# Reading a minibinder interface on a DUF86 domain-containing protein

An arginine projects from a helix of the target, a DUF86 domain-containing protein, toward a cluster of acidic side chains on an 84-residue helical minibinder.

Target sequence: MRDLKIYFHDILDSINLIEKYISGKKEQDFIDDIQLQDSVIRRLEIIGEAVKHIPESIRNQNLSIPWRQIAGLRDMLIHEYFGIKMSRVWKILIENLSELKNTIICLIVEKNDEDRY

Starting binder: MSEEEFRRKLREQARRAAREELREARMTGRYIDSAFDIMLDMAADLGELQMLFGLDADTPEDAERMLRYFEEVFRVYEELRAAQ

Predicted starting complex, target first:
């Protein structure tokens, strides 16, 4: 199977890209810009898929992160008939990504320390 | 499956799912405030849900049935939460 650090970096890189894409933008900018929406959705799909590969032991040590909802978002986004509203996607971006990013950074640092021994 | 069979199964499974979601909320401190949030939690196991109900989320009729299920789970969740 894939190295766990690969999944951590997939998540971190995708979050960094989303932050870059939405920098200086407001919710209405996101709702009005289909290209921006598509770019963000692609990154969220990568995040949600990668989260599914994080071991339960790690997820249980970071319960403030809504791991199941992040994974479930990917499944909702790939099936067109659920009709996900972009205002809901925007809310997720604003409310959830920062803490996930910080947690992933900490996990990468911890994993690098383990590899030095 | 028939609409009658779906409704019966929906009611039975929604209570089980709502109890599990409420138990998780108590453990994590993250309570659910919308049917959308229930949908996100449950969609993480979408494949299992599709098998359980014999549904295919890539069709509009079956996706609508799944949305109705998520709404019922949230309705029962609120009911159980209010009763504690």
């Amino acid at each position: 199977m894939r190295d766990l650090k690969i999944y951590f970096h997939d998540i971190l890189d995708s979050i960094n890209l989303i932050e870059k894409y939405i920098s200086g933008k407001k919710e209405q900018d996101f709702i009005d810009d289909i290209q921006l929406q598509d770019s963000v959705i692609r990154r969220l799909e990568i995040i949600g898929e990668a989260v599914k590969h994080i071991p339960e032991s790690i997820r249980n040590q970071n319960l403030s992160i809504p791991w199941r909802q992040i994974a479930g978002l990917r499944d909702m986004l790939i099936h067109e008939y659920f009709g996900i509203k972009m205002s809901r996607v925007w809310k997720i971006l604003i409310e959830n990504l920062s803490e996930l990013k910080n947690t992933i950074i900490c996990l990468i640092v911890e994993k690098n320390d383990e590899d030095r021994y | 499956m028939s609409e009658e069979e779906f409704r019966r199964k929906l009611r039975e499974q929604a209570r089980r799912a709502a109890r599990e979601e409420l138990r998780e909320a108590r453990m994590t401190g993250r309570y659910i405030d919308s049917a959308f949030d229930i949908m996100l939690d449950m969609a993480a196991d979408l494949g299992e849900l599709q098998m359980l109900f014999g549904l295919d989320a890539d069709t509009p009729e079956d996706a609508e049935r799944m949305l109705r299920y998520f709404e019922e789970v949230f309705r029962v969740y609120e009911e159980l939460r209010a009763a504690q």

All structures and binding changes here are computed predictions, not laboratory measurements. Every mutation is in the binder, and each mutant is built on and compared with the baseline, the best design so far.

## The central helix and its flanks

Problem: Identify the predicted impact of Ala44Trp with Ala57Trp on binding strength.

Solution: Predicted binding strength decreases sharply, so neither is kept. Ala44, on the binder's central second helix, touches target Arg68, while tryptophan also reaches target Lys52, Arg59 and Ala71. In the following loop, Trp57 retains alanine's contacts with target His79 and Phe82. However, binder Asp58 loses its hydrogen bond to target His79, and binder Phe36 and Leu46 lose some packing. Added bulk may displace the binder, but neither tryptophan is tested alone.

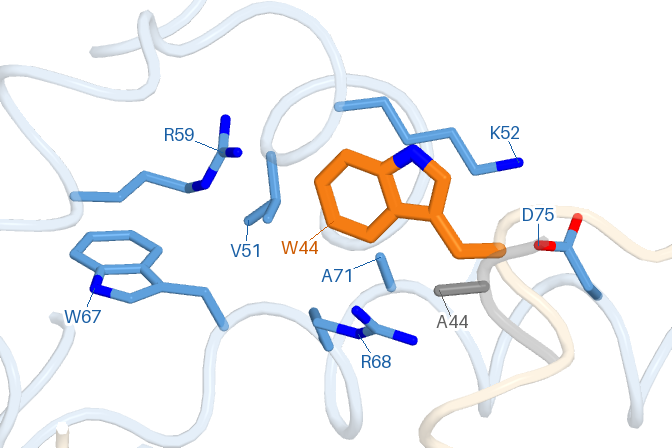
Ala44Trp, with the old side chain gray, the new one orange and target residues, including Lys52, Arg59 and Arg68, blue. In every panel, a dashed line is a polar contact in that particular model; the description keeps to bonds found in a majority of the models.

Problem: What happens to predicted affinity when Met39Val and Met66Tyr are introduced?

Solution: Predicted affinity falls steeply, and the baseline stays. There, binder Met39 lies against target Met76, and Met66, on the binder's third helix, against target Phe82. The mutant cannot be placed reliably on the target. Flexible methionines may fit these greasy surfaces better than branched valine or rigid tyrosine.

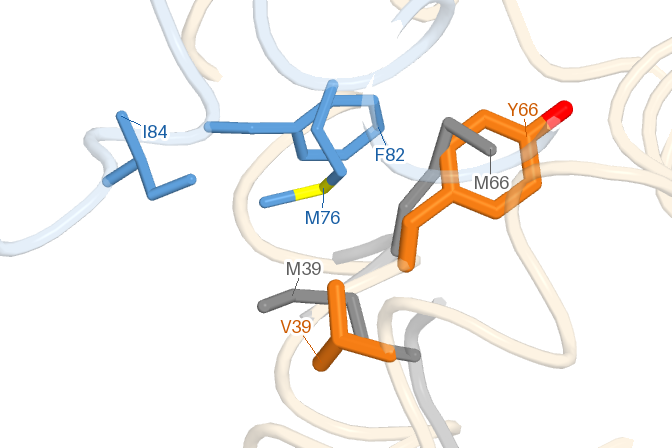
Met39Val and Met66Tyr, with target Met76, Phe82 and Ile84.

Problem: Would Glu21Gln with Pro60Ala be expected to strengthen the binder's grip?

Solution: No, predicted binding stays roughly where it was, and the baseline is retained. On the binder's first helix, Glu21's salt bridge to target Arg68 disappears, as does Glu24's, but binder Asp41 gains one, which may compensate. On the binder's third helix, Ala60 touches target Tyr81 as proline does.

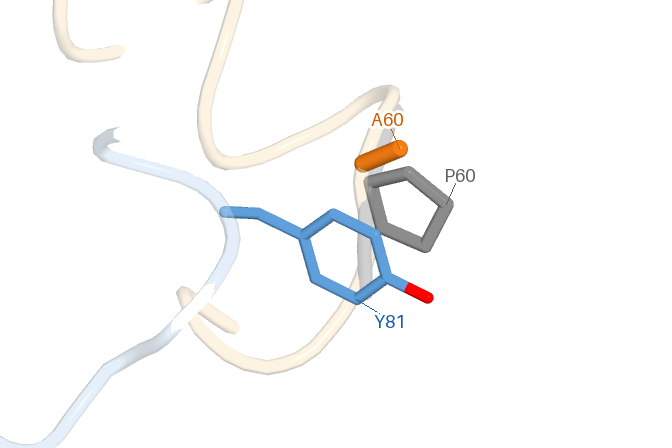
Pro60Ala beside target Tyr81.

## Around target Arg68 and Gln69

Problem: Where does the mutant with Asp41Glu and Thr59Gln land relative to the baseline?

Solution: Above it in predicted binding, so it becomes the baseline. On the central helix, Asp41 makes a backbone hydrogen bond with target Arg68 and rests against target Gln69. Glutamate keeps both, adding a salt bridge to that arginine and a hydrogen bond to that glutamine. Binder loop position 59 only grazes target Tyr81 before and after, so glutamate's longer reach is the likelier explanation, though it is not isolated.

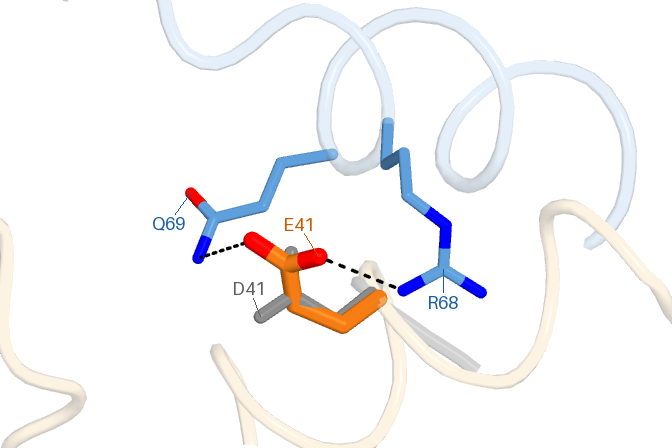
Asp41Glu, with target Arg68 and Gln69.

Problem: State how Glu41Asp with Leu67Ala alters the modelled interaction.

Solution: The modelled interaction is greatly diminished, and both are discarded. No dependable bound arrangement emerges. Shortening binder Glu41 presumably forfeits its added polar bonds, while alanine removes most of the third-helix leucine that lies against target Phe82.

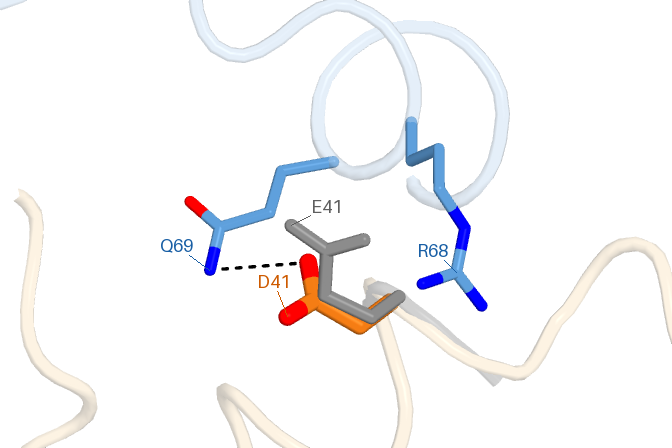
Glu41Asp, with target Arg68 and Gln69.

## From target Gln69 to the aromatic loop

Problem: Identify the predicted impact of Asp37Asn with Ala57Trp.

Solution: Predicted binding strength decreases greatly, leaving the baseline in place. Central-helix position 37 still touches target Gln69 but loses its backbone hydrogen bond there. Binder Trp57 keeps target Phe82 but not His79, and binder Ala44 and Asp45 disengage from target Arg68. Binder Asp58 loses its bond to that histidine in both Trp57 mutants, suggesting that a large ring crowds this loop.

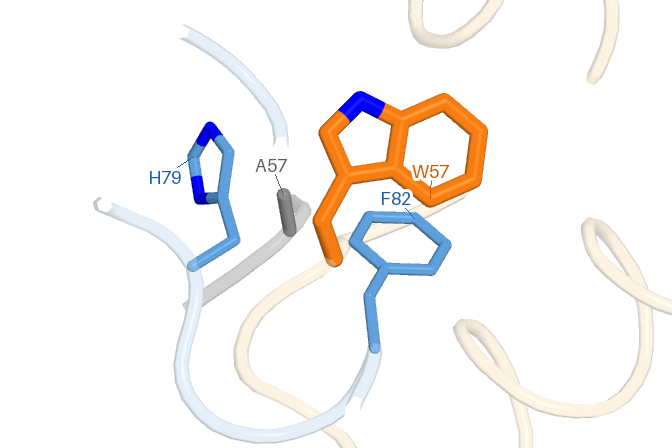
Ala57Trp, with target His79 and Phe82.

Problem: What happens to computed affinity with Leu40Phe and Ala57Pro?

Solution: Computed affinity falls sharply, and neither is carried forward. Central-helix Leu40 normally nestles against target Gln69 and Leu73, and binder Ala57 against target His79 and Phe82. The mutant's placement is uncertain, so crowding by phenylalanine and loop strain from proline remain guesses.

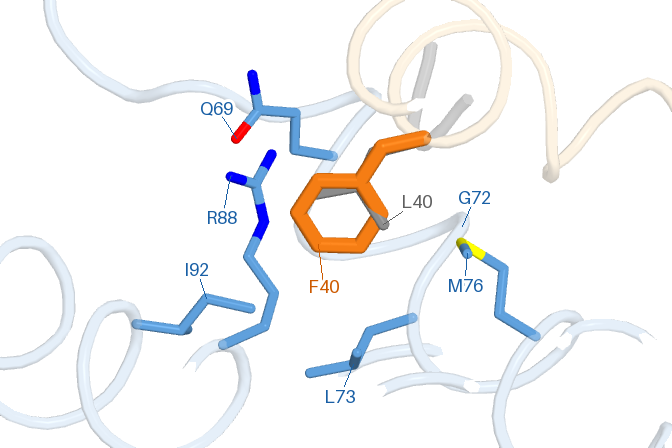
Leu40Phe among target Gln69, Leu73, Met76 and Arg88.

Problem: Would Glu41Phe with Leu67Val strengthen the modelled grip?

Solution: No, it weakens the modelled grip severely, and the baseline stands. No trustworthy complex is predicted. Phenylalanine cannot reproduce binder Glu41's side-chain bonds to target Arg68 and Gln69, and valine may fall short of target Phe82, which leucine reaches.

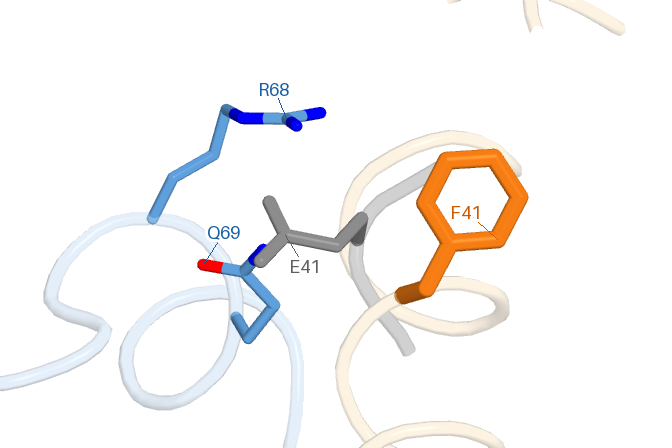
Glu41Phe, with target Arg68 and Gln69.

Problem: Where does the mutant with Asp45Asn and Pro60Gln land?

Solution: Far below the baseline in predicted binding, so it is dropped. Its contacts cannot be assigned reliably. Asparagine removes the charge that pairs central-helix Asp45 with target Arg68, while glutamine replaces a compact proline against target Tyr81. Either could contribute.

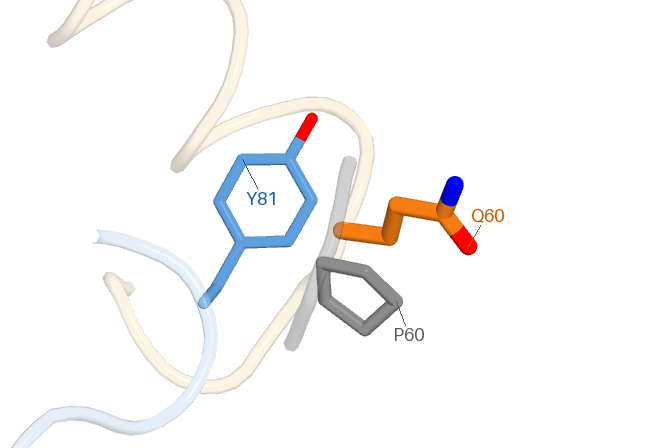
Pro60Gln beside target Tyr81.

## The target's helical face

Problem: State how Phe36Val with Ala44Trp alters the predicted interaction.

Solution: The predicted interaction is enhanced, and both central-helix mutations join the baseline. Binder Val36 keeps phenylalanine's contact with target Arg88 but gives up target Ile92. Where alanine meets only target Arg68, Trp44 also covers target Val51, Lys52, Arg59 and Ala71. A broad indole ring plausibly suits these long, positively charged side chains and their nonpolar neighbors.

Binder Leu40 gains contact with target Arg88, and binder Leu46 with target Met76, although binder Asp45 loses its salt bridge. Trp44 fares poorly when paired with Trp57, which casts suspicion on that partner, but the gain here belongs to both mutations together.

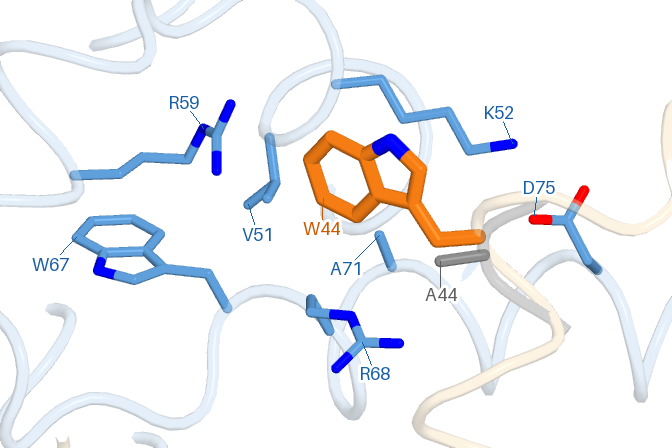
Ala44Trp among target Val51, Lys52, Arg59, Arg68 and Ala71.

Problem: Identify the computed impact of Glu21Ser with Ala43Gly.

Solution: Computed binding strength decreases steeply, and neither is kept. Binder Ser21 loses the salt bridge to target Arg68. Central-helix Ala43 sits against target Gly72 and Met76, which glycine merely brushes. Gains elsewhere, including binder Asp45's restored salt bridge, do not rescue the mutant. Since the Glu21Gln mutant is tolerated, lost packing or helix stability at position 43 seems the likelier cause.

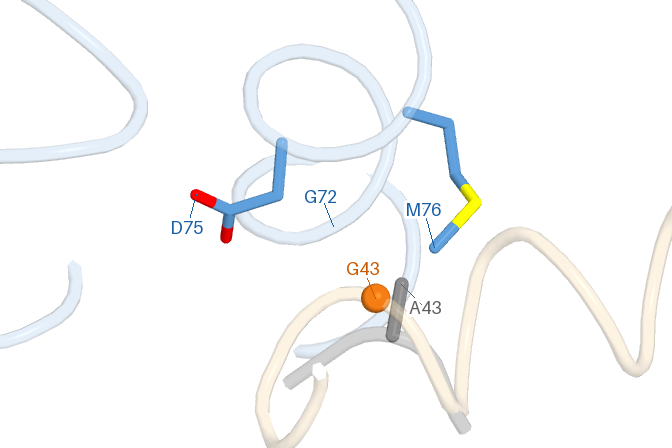
Ala43Gly, with target Gly72, Asp75 and Met76.

Problem: What happens to predicted affinity with Ala43Val and Leu46Val?

Solution: Predicted affinity falls a long way, so the baseline holds. Binder Val43 adds target Asp75 and Phe82 to alanine's contacts, while Val46, further along the helix, keeps target Phe82 but loses target Met76. Valine's branching may fit this helix poorly, and touching more residues need not mean fitting better.

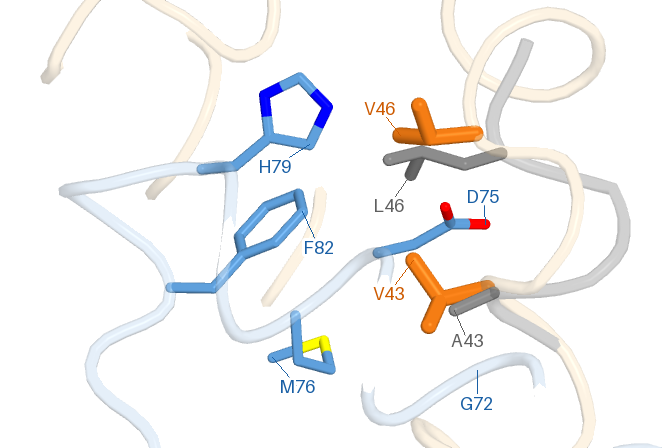
Ala43Val and Leu46Val, with target Gly72, Asp75, Met76 and Phe82.

## Target Phe82, Arg88 and the surface between

Problem: Would Ala57Pro with Leu67Phe strengthen the predicted grip?

Solution: No, the predicted grip is much weaker, and both are set aside. Binder Pro57 still meets target His79 and Phe82, and binder Phe67 touches target Tyr81 as well as Phe82. Binder Leu46 loses target Met76, but the contacts scarcely explain so large a drop.

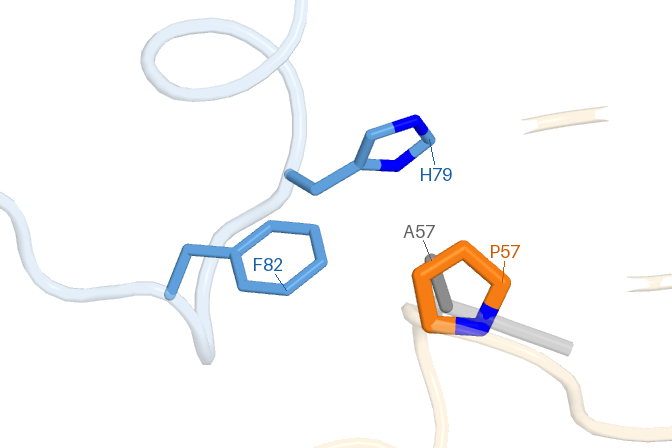
Ala57Pro, with target His79 and Phe82.

Problem: Where does the mutant with Asp37Ala and Glu41Leu land?

Solution: Far below the baseline in predicted binding, so it is not adopted. Binder Asp37's backbone hydrogen bond with target Gln69 vanishes, along with the salt bridge it now makes to target Arg88. Binder Leu41 preserves the packing and backbone bond, but not glutamate's side-chain bonds to target Arg68 and Gln69. Although binder Glu24 regains its salt bridge, nonpolar replacements appear ill suited to this polar patch.

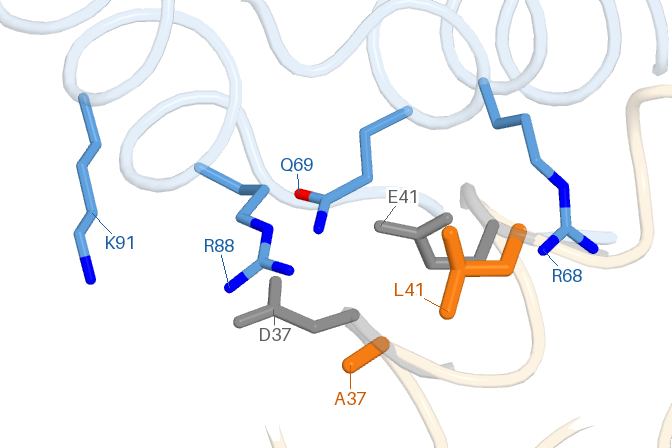
Glu41Leu and Asp37Ala, with target Arg68, Gln69, Arg88 and Lys91.

Problem: State how Leu40Gln with Asp58Ser alters the computed interaction.

Solution: The computed interaction is greatly diminished, and the baseline remains. The mutant has no reliable placement. Glutamine would put a polar group where leucine meets target Gln69, Leu73, Met76 and Arg88, and serine may be too short to keep aspartate's hydrogen bond to target His79.

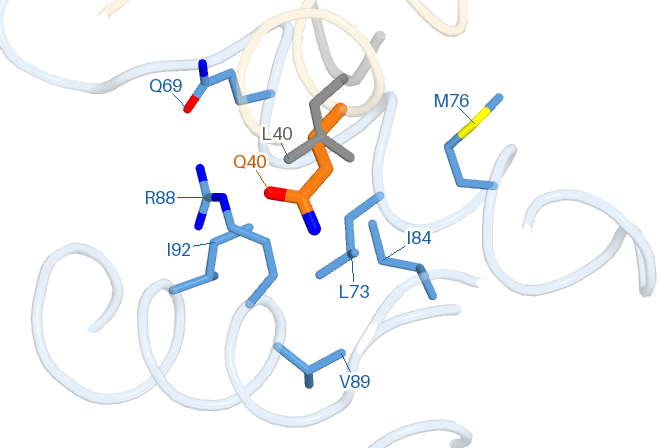
Leu40Gln, overlaid on the baseline's pose, with target Gln69, Leu73, Met76 and Arg88.

Problem: Identify the predicted impact of Ala43His with Ala63Leu.

Solution: Predicted binding strength decreases sharply, and neither is retained. Binder Ala43 faces target Gly72 and Met76, and third-helix Ala63 faces target Tyr81. Larger side chains may hold the surfaces apart, but the modelled complex is too uncertain to show this.

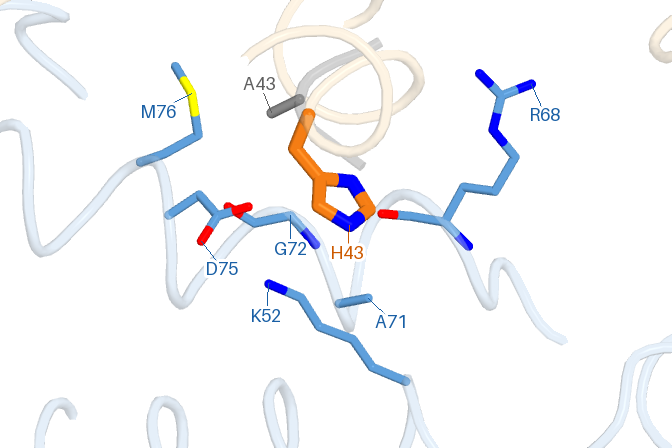
Ala43His, with target Lys52, Gly72, Asp75 and Met76.

## The whole interface

The best design carries Phe36Val, Asp41Glu, Ala44Trp and Thr59Gln. It is predicted to bind far better than the starting binder, with a confidently modelled interface.

Final binder: MSEEEFRRKLREQARRAAREELREARMTGRYIDSAVDIMLEMAWDLGELQMLFGLDADQPEDAERMLRYFEEVFRVYEELRAAQ

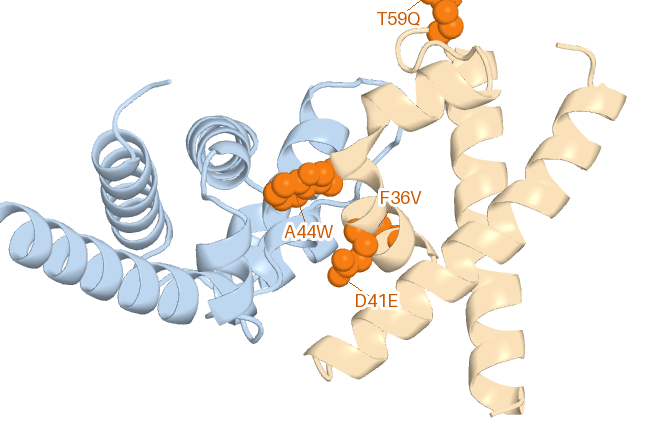
The final complex, with the target pale blue, the binder pale orange and side chains that differ from the start as orange spheres.

On the binder's central helix, the predictions favor glutamate at 41 for target Arg68 and Gln69, aspartate at 37 for target Arg88, and tryptophan at 44, accompanied by valine at 36, for the patch around target Lys52 and Arg59. Around target Gly72 and Met76, they favor a small alanine at 43 among the nonpolar binder residues Met39, Leu40 and Leu46.

Against target His79, Tyr81 and Phe82, they favor keeping binder Ala57 and Ala63 small, Asp58 available for hydrogen bonding, and Met66 and Leu67 as nonpolar cover. Because the mutations come in pairs, each single-position lesson is an inference. With that caution, the predictions argue against tryptophan or proline at 57, shrinking or enlarging 43, replacing the leucines at 40, 46 or 67, and removing the acids at 37 and 41.